Substitutions in a nanobody against a bacterial molybdopterin synthase sulfur carrier subunit

The surface this nanobody covers on the bacterial molybdopterin synthase sulfur carrier subunit is built from strands and neighboring loops, with hydrophobic side chains lying among polar and charged ones. All structures and outcomes here were computed, so they are plausible predictions that no experiment has checked.

Target sequence: MTTHGGMLTVRLVLFAQYRELLGDRERSVEVSEGTTPRALLARLSAGNSRLEALQAVVRFLVNSEFVSGEEPLQEGDELAFVPPVAGG

Starting nanobody: DVQLVESGGGVVQPGGSLRLSCVASGYIESILLMGWYRQAPGKEREKVAHITRGGSIRYADSAKGRFTISRDESKNTVYLQMNSLRPEDTAAYYCRAVDWSRYQSYWGQGTLVTVSS

Predicted structure:
Amino acid sequence: MTTHGGMLTVRLVLFAQYRELLGDRERSVEVSEGTTPRALLARLSAGNSRLEALQAVVRFLVNSEFVSGEEPLQEGDELAFVPPVAGG
Amino acid sequence: DVQLVESGGGVVQPGGSLRLSCVASGYIESILLMGWYRQAPGKEREKVAHITRGGSIRYADSAKGRFTISRDESKNTVYLQMNSLRPEDTAAYYCRAVDWSRYQSYWGQGTLVTVSS
């Protein structure tokens, strides 16, 4: 039985602009239960205007599937932030 | 559009090895990750492994220690080296590519792997 208010470990995969701005290709991040991909990105973006600007256009990939970013993360989830692409 | 062509499937004895290949062609500049899934008769399709554009790799528990995913960027090809094969690895193996510019996936037609004694 898990204790109330526990922390979850999420694996963050960084590429493109997010790798440039946040460093490292991958890292583990601890988040509280109930944390969403969007909330985690907001936390990581605080104080960086380039990252804050990307939040408006980001998409989220959880366990290799595109998601809205509004559902809570689970222990062991793999999360990537997907930046916009210029033109097509 | 993206086209994915798998190859390398076949029949092998338990303990044997196979190497699957998936060649991507077409508009591939926005592929974020590629990976392998499998579907055994009567079972749901399940992830086996994936590799991201940045080189990050993940395996399903059933594949860890026996399977290795790798990539040759010059050939736009992703491989799955499968060692120590077991009868329960018998399945159709599908290549998947996730396209970030169109926020969707592409799938190959599959390659059949049969592990039997």

Numbering runs sequentially along each chain, without an antibody numbering scheme. Every substitution was made in the nanobody, on the best design so far, called the baseline.

Variant 1. Tyr103Ile changed CDR3 of the starting design, which had no reliable pose from which to read contacts. The predicted effect was negative, and the substitution was dropped. The variant could not be placed reliably either, leaving the cause unknown.

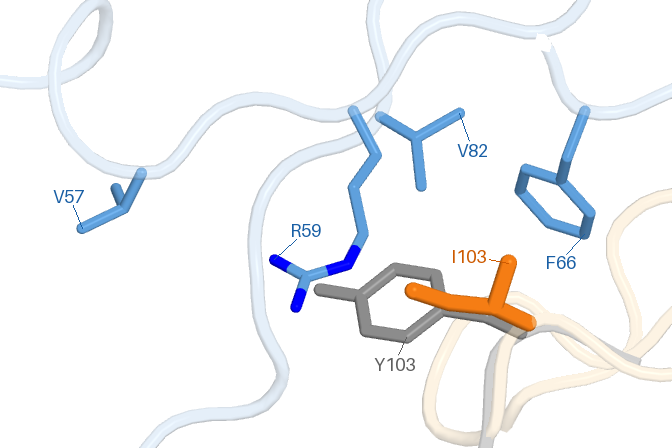
Tyr103Ile, with the old side chain in gray, the new one in orange, and target Val57, Arg59, Phe66 and Val82 in blue. Here and below, any dashes link polar atoms that lie close in one sampled model; the description keeps to bonds found in a majority of the models.

Variant 2. Arg96Tyr replaced a charged CDR3 residue, also without assignable contacts. Predicted binding was about the same and the pose stayed uncertain, so Arg96 remained.

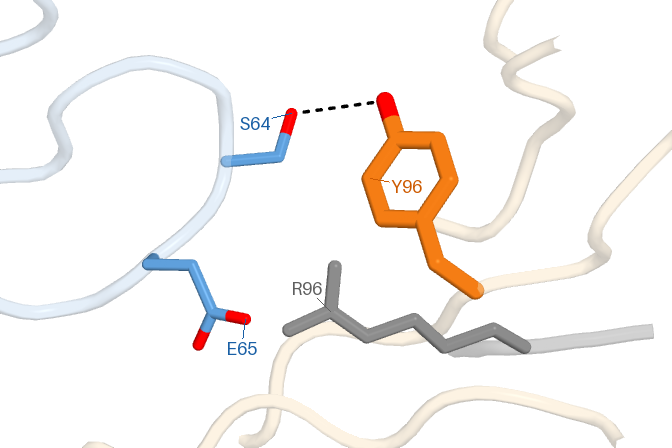
Arg96Tyr with target Ser64 and Glu65.

Variant 3. Gly54Asn added a side chain in CDR2, where the glycine had no known partners. The result was a predicted gain, and this became the baseline. A credible pose emerged, with Asn54 hydrogen-bonding to the backbone of target Leu14 and Arg25 and resting against Arg25. An amide can both donate and accept hydrogen bonds, which probably helped it anchor the loop.

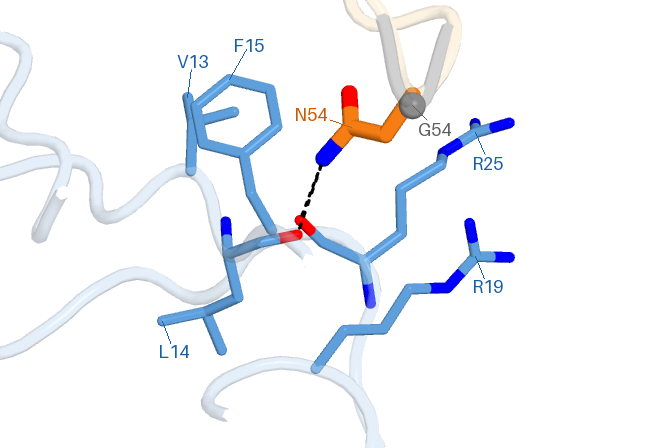
Gly54Asn with target Val13, Leu14, Phe15, Arg19 and Arg25.

Variant 4. Asn54Thr exchanged that backbone-binding amide for a branched side chain with a hydroxyl. By the model, this variant was less likely to bind, and Asn54 stayed. The pose became uncertain again, perhaps because threonine was too short to make the same bonds.

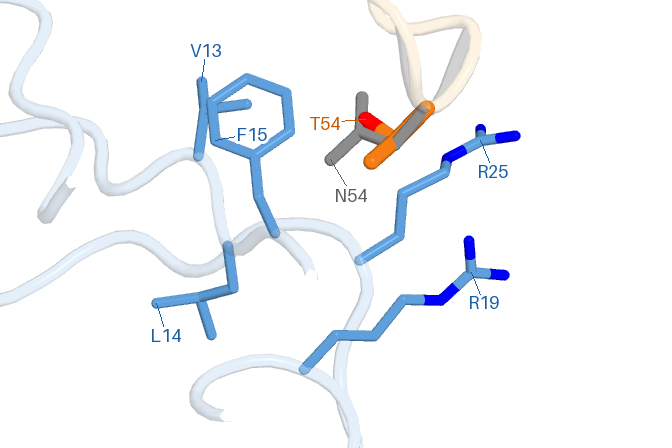
Asn54Thr, laid onto the earlier design's pose, with target Leu14, Phe15 and Arg25.

Variant 5. Ile57Thr altered a CDR2 residue whose backbone hydrogen-bonded to target Arg11. The predicted effect was neutral, and the baseline stood. Thr57 only grazed Arg11, suggesting that the lost bond contributed little.

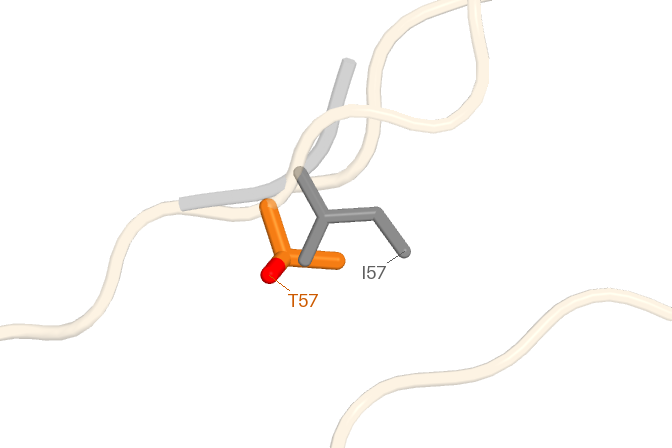
Ile57Thr, with no target residue near enough to draw.

Variant 6. Asn54Tyr put an aromatic ring in place of the amide bonded to target Leu14 and Arg25. It was expected to be a weaker binder and was discarded. Tyr54 lay against target Val13, Phe15, Arg25 and Glu26 but lacked the amide's bonds, and nanobody Trp100 lost its hydrogen bond to the backbone of target Pro83. Broader packing apparently could not replace a precise polar fit.

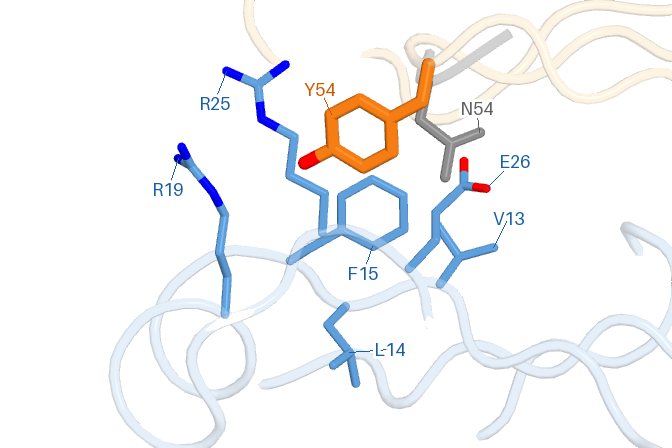
Asn54Tyr, with the old binder laid onto the new pose, beside target Val13, Phe15, Arg25 and Glu26.

Variant 7. Arg53Ser + Ser56Ile changed two CDR2 residues: Arg53 had leaned on target Phe15, and Ser56 had hydrogen-bonded to target Glu26. The pair brought a predicted gain and entered the baseline. Ser53 hardly reached Phe15, while Ile56 packed against target Val13, Arg25 and Glu26. Nanobody Arg58 gave up contacts with target Gly76 and Glu78 and formed a salt bridge with Glu26. Isoleucine plausibly suited the valine and the nonpolar stems of its charged neighbors, but neither substitution was tested alone.

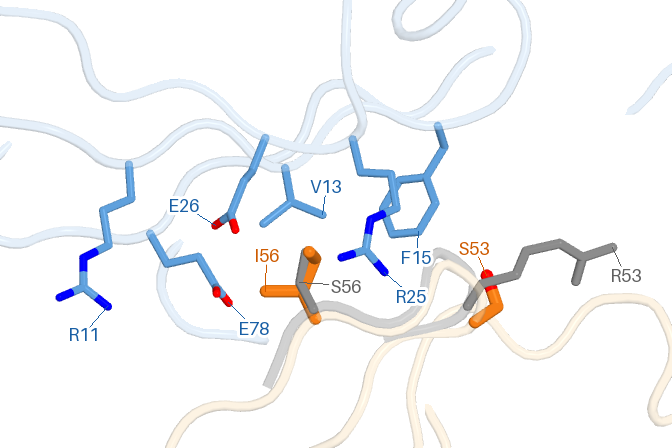
Arg53Ser + Ser56Ile with target Val13, Phe15, Arg25 and Glu26.

Variant 8. Trp100Ser removed a large CDR3 ring that touched target Ala16, Val82, Pro83 and Val85 and hydrogen-bonded to the Pro83 backbone. The model made this variant more likely to bind, and it was carried forward. Ser100 merely brushed Val82 and Val85, so the contacts did not explain the gain. The tryptophan may have crowded the rest of the interface.

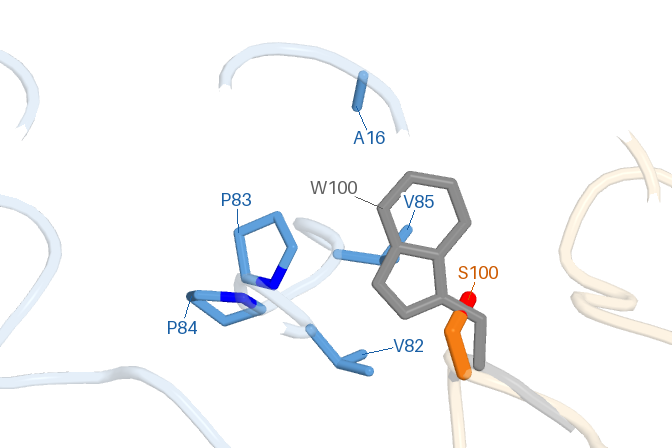
Trp100Ser with target Ala16, Val82, Pro83 and Val85.

Variant 9. Gln104Val changed a CDR3 residue in faint contact with target Phe66. Predicted binding hardly moved, and Gln104 was retained. Valine's contact was equally faint, as would be expected at the rim of an interface.

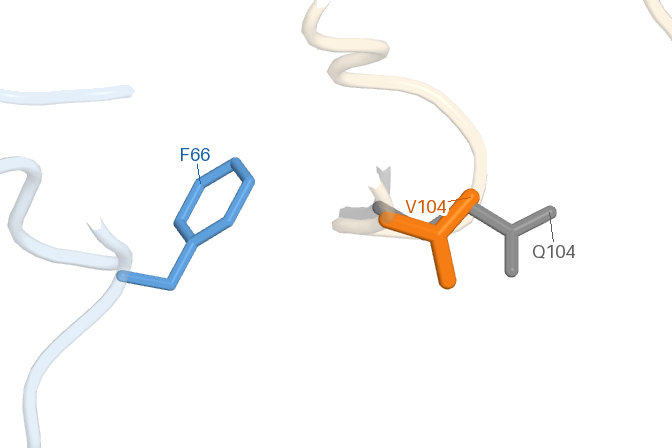
Gln104Val with target Phe66.

Variant 10. Asn54Gly removed the side chain that bonded to the backbone of target Leu14 and Arg25 and now packed against both Phe15 and Arg25. A predicted loss followed, so the baseline kept Asn54. Glycine preserved only a hydrogen bond from its own backbone to Arg25, implying that the amide side chain still mattered in the improved design.

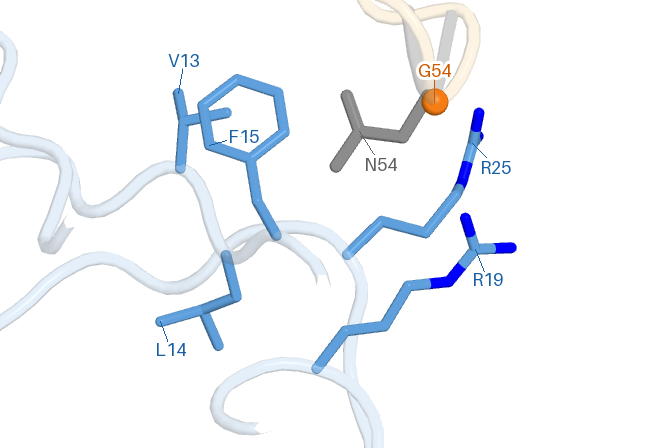
Asn54Gly with target Leu14, Phe15 and Arg25.

Variant 11. Leu33Phe enlarged a CDR1 residue resting on target Ser64. The predicted effect was negative, and it was set aside. Phe33 still met Ser64, but nanobody Asn54 lost its hydrogen bond to the backbone of target Arg25. The ring may have nudged the nanobody out of alignment.

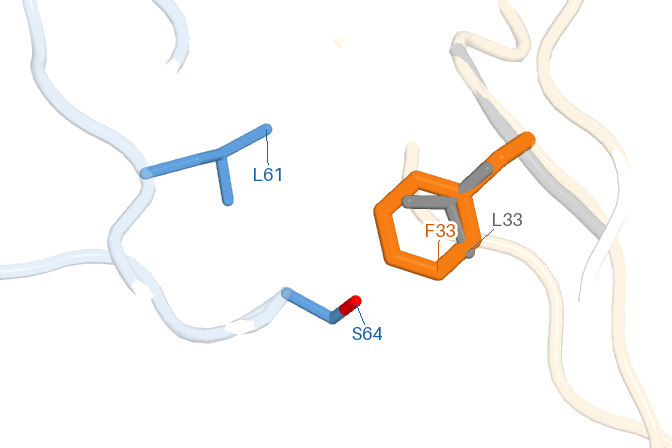
Leu33Phe with target Leu61 and Ser64.

Variant 12. Ser100Glu lengthened and charged a residue that lightly touched target Val82 and Val85. This variant was expected to bind more weakly, and Ser100 stayed. Glu100 pressed against Val85, where a carboxylate would probably shed water without finding a partner.

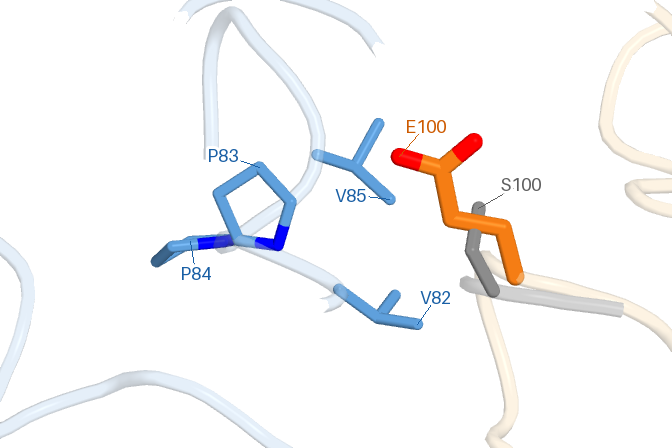
Ser100Glu with target Val82, Pro83, Pro84 and Val85.

Variant 13. Leu33Ile swapped the leucine on target Ser64 for its isomer. The predicted effect was positive, and Ile33 joined the baseline. It packed against the same serine, so the contacts offered no explanation. Branching nearer the backbone may have improved the fit without adding bulk.

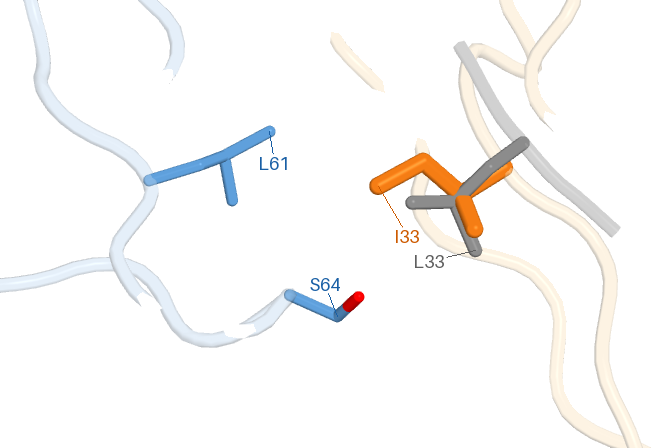
Leu33Ile with target Leu61 and Ser64.

Variant 14. Asn54Tyr + Ile56Pro replaced both the amide bonded to target Leu14 and Arg25 and the isoleucine covering target Val13, Arg25 and Glu26. The predicted loss was large, and neither was kept. Tyr54 met target Phe15 and Arg19 and retained only its own backbone's bond to Arg25, while Pro56 touched just Glu26. Tyrosine had already been unfavorable alone in an earlier baseline, and the reduced packing at position 56 probably added to the cost.

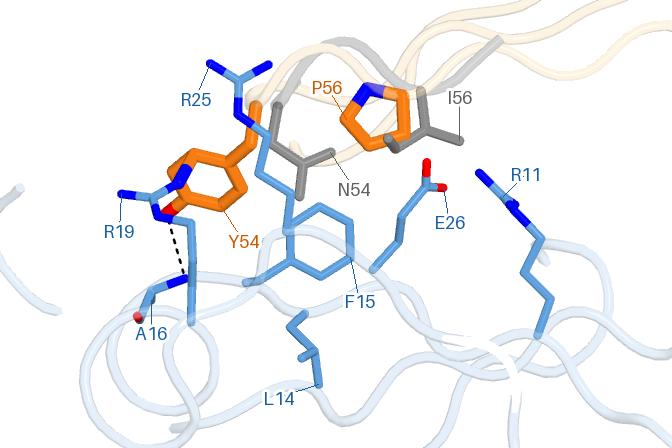
Asn54Tyr + Ile56Pro with target Leu14, Phe15, Arg19, Arg25 and Glu26.

Variant 15. Gln104Ile revisited the glutamine skimming target Phe66. The variant was about as likely to bind, by the model, and was not adopted. Even this hydrophobe, larger than valine, scarcely reached the ring.

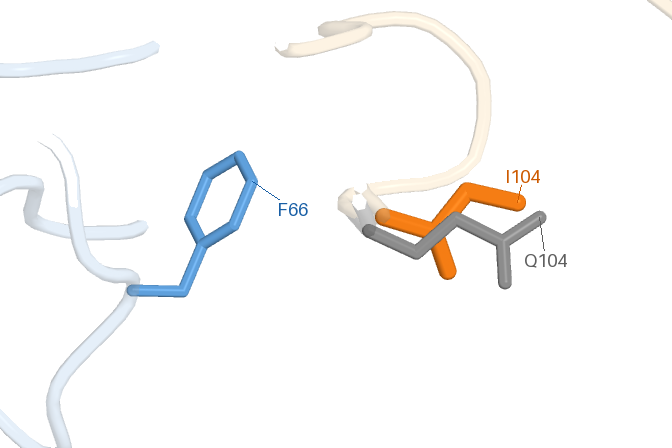
Gln104Ile with target Phe66.

Variant 16. Gly55Asp introduced an acid at a CDR2 position just touching target Arg25. There was no clear predicted change, and Gly55 remained. Asp55 stayed in marginal contact and formed no salt bridge, a reminder that opposite charges also need suitable geometry.

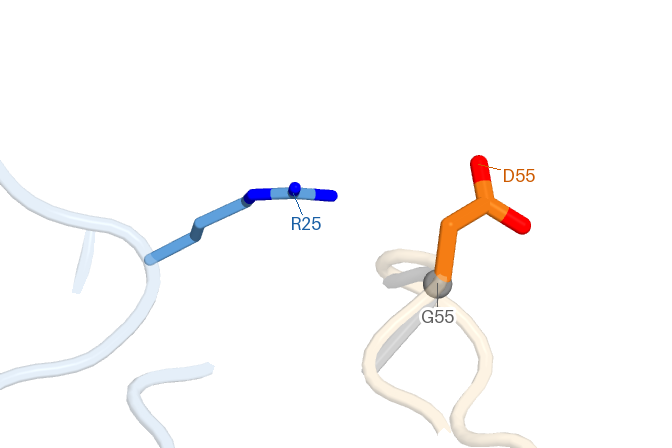
Gly55Asp with target Arg25.

Variant 17. Asn54Asp + Ile56Asn again altered the residue bonded to target Leu14 and Arg25 and the one packed against target Val13, Arg25 and Glu26. It was expected to be a much weaker binder and was rejected. Asp54 touched target Phe15 and bonded to the Ala16 backbone, while its own backbone bonded to Arg19 and Arg25. Asn56 hydrogen-bonded to Arg25 but lost the packing. A charged aspartate cannot donate hydrogen bonds as an amide does, and asparagine is a poor cover for valine, though the two costs could not be separated.

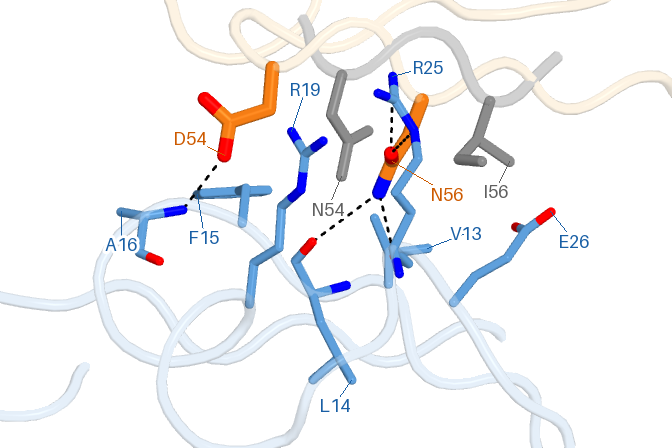
Asn54Asp + Ile56Asn with target Val13, Leu14, Phe15, Ala16, Arg19 and Arg25.

Variant 18. Gln104Val was tried again, now alongside Ile33, at the position grazing target Phe66. The predicted effect was once more neutral, and the baseline was unchanged. Val104 made only the same glancing contact.

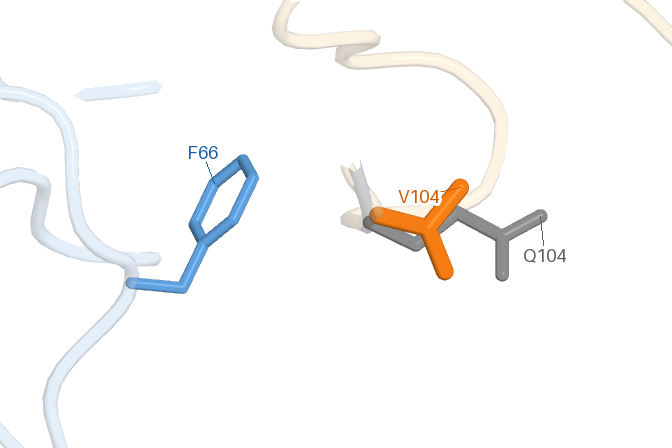
Gln104Val beside target Phe66.

The best design was variant 13, carrying Leu33Ile + Arg53Ser + Gly54Asn + Ser56Ile + Trp100Ser. It had a confidently modelled interface and was predicted to be far more likely to bind than the start.

Final nanobody: DVQLVESGGGVVQPGGSLRLSCVASGYIESILIMGWYRQAPGKEREKVAHITSNGIIRYADSAKGRFTISRDESKNTVYLQMNSLRPEDTAAYYCRAVDSSRYQSYWGQGTLVTVSS

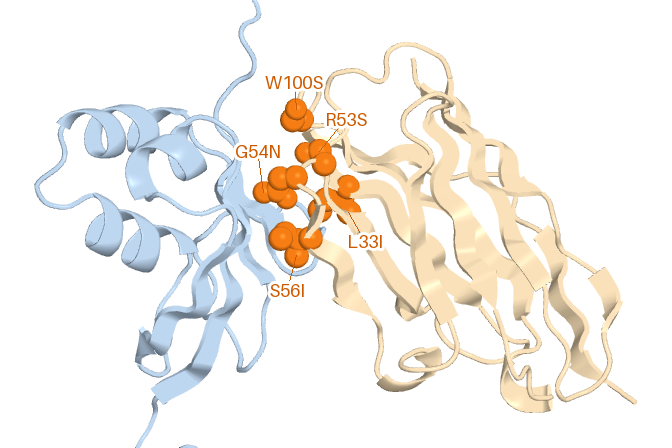
The final complex, with the target in pale blue, the nanobody in pale orange, and side chains differing from the start as orange spheres.

Several residues that were never varied shared this interface. Nanobody Leu32 packed against target Phe15 and Val82, Thr52 against Val13 and Phe15, and Val98 against Leu61 and Phe66. Lys47 and His50 hydrogen-bonded to target Ser64, and His50 also to Glu78. Nanobody Arg58 ended beside the like-charged target Arg11, without its earlier salt bridge.

For this target, the predictions favored asparagine at nanobody position 54 above glycine, threonine or tyrosine, probably because it bonded to the backbone of target Leu14 and Arg25. They favored isoleucine at 33, against target Ser64, and small serine at 100, beside target Val82 and Val85. The best design also had hydrophobic Ile56 over target Val13, though this position was only changed in pairs. Tyr103 lay against target Arg59 and Phe66, and Arg96 formed a salt bridge with target Glu65, but both were varied only before a reliable pose existed. Positions 55, 57 and 104 were indifferent to the substitutions tried. The predictions argued against an aromatic ring at 33, a bulky or acidic residue at 100, isoleucine at 103 and, most strongly, replacing Asn54 and Ile56 together.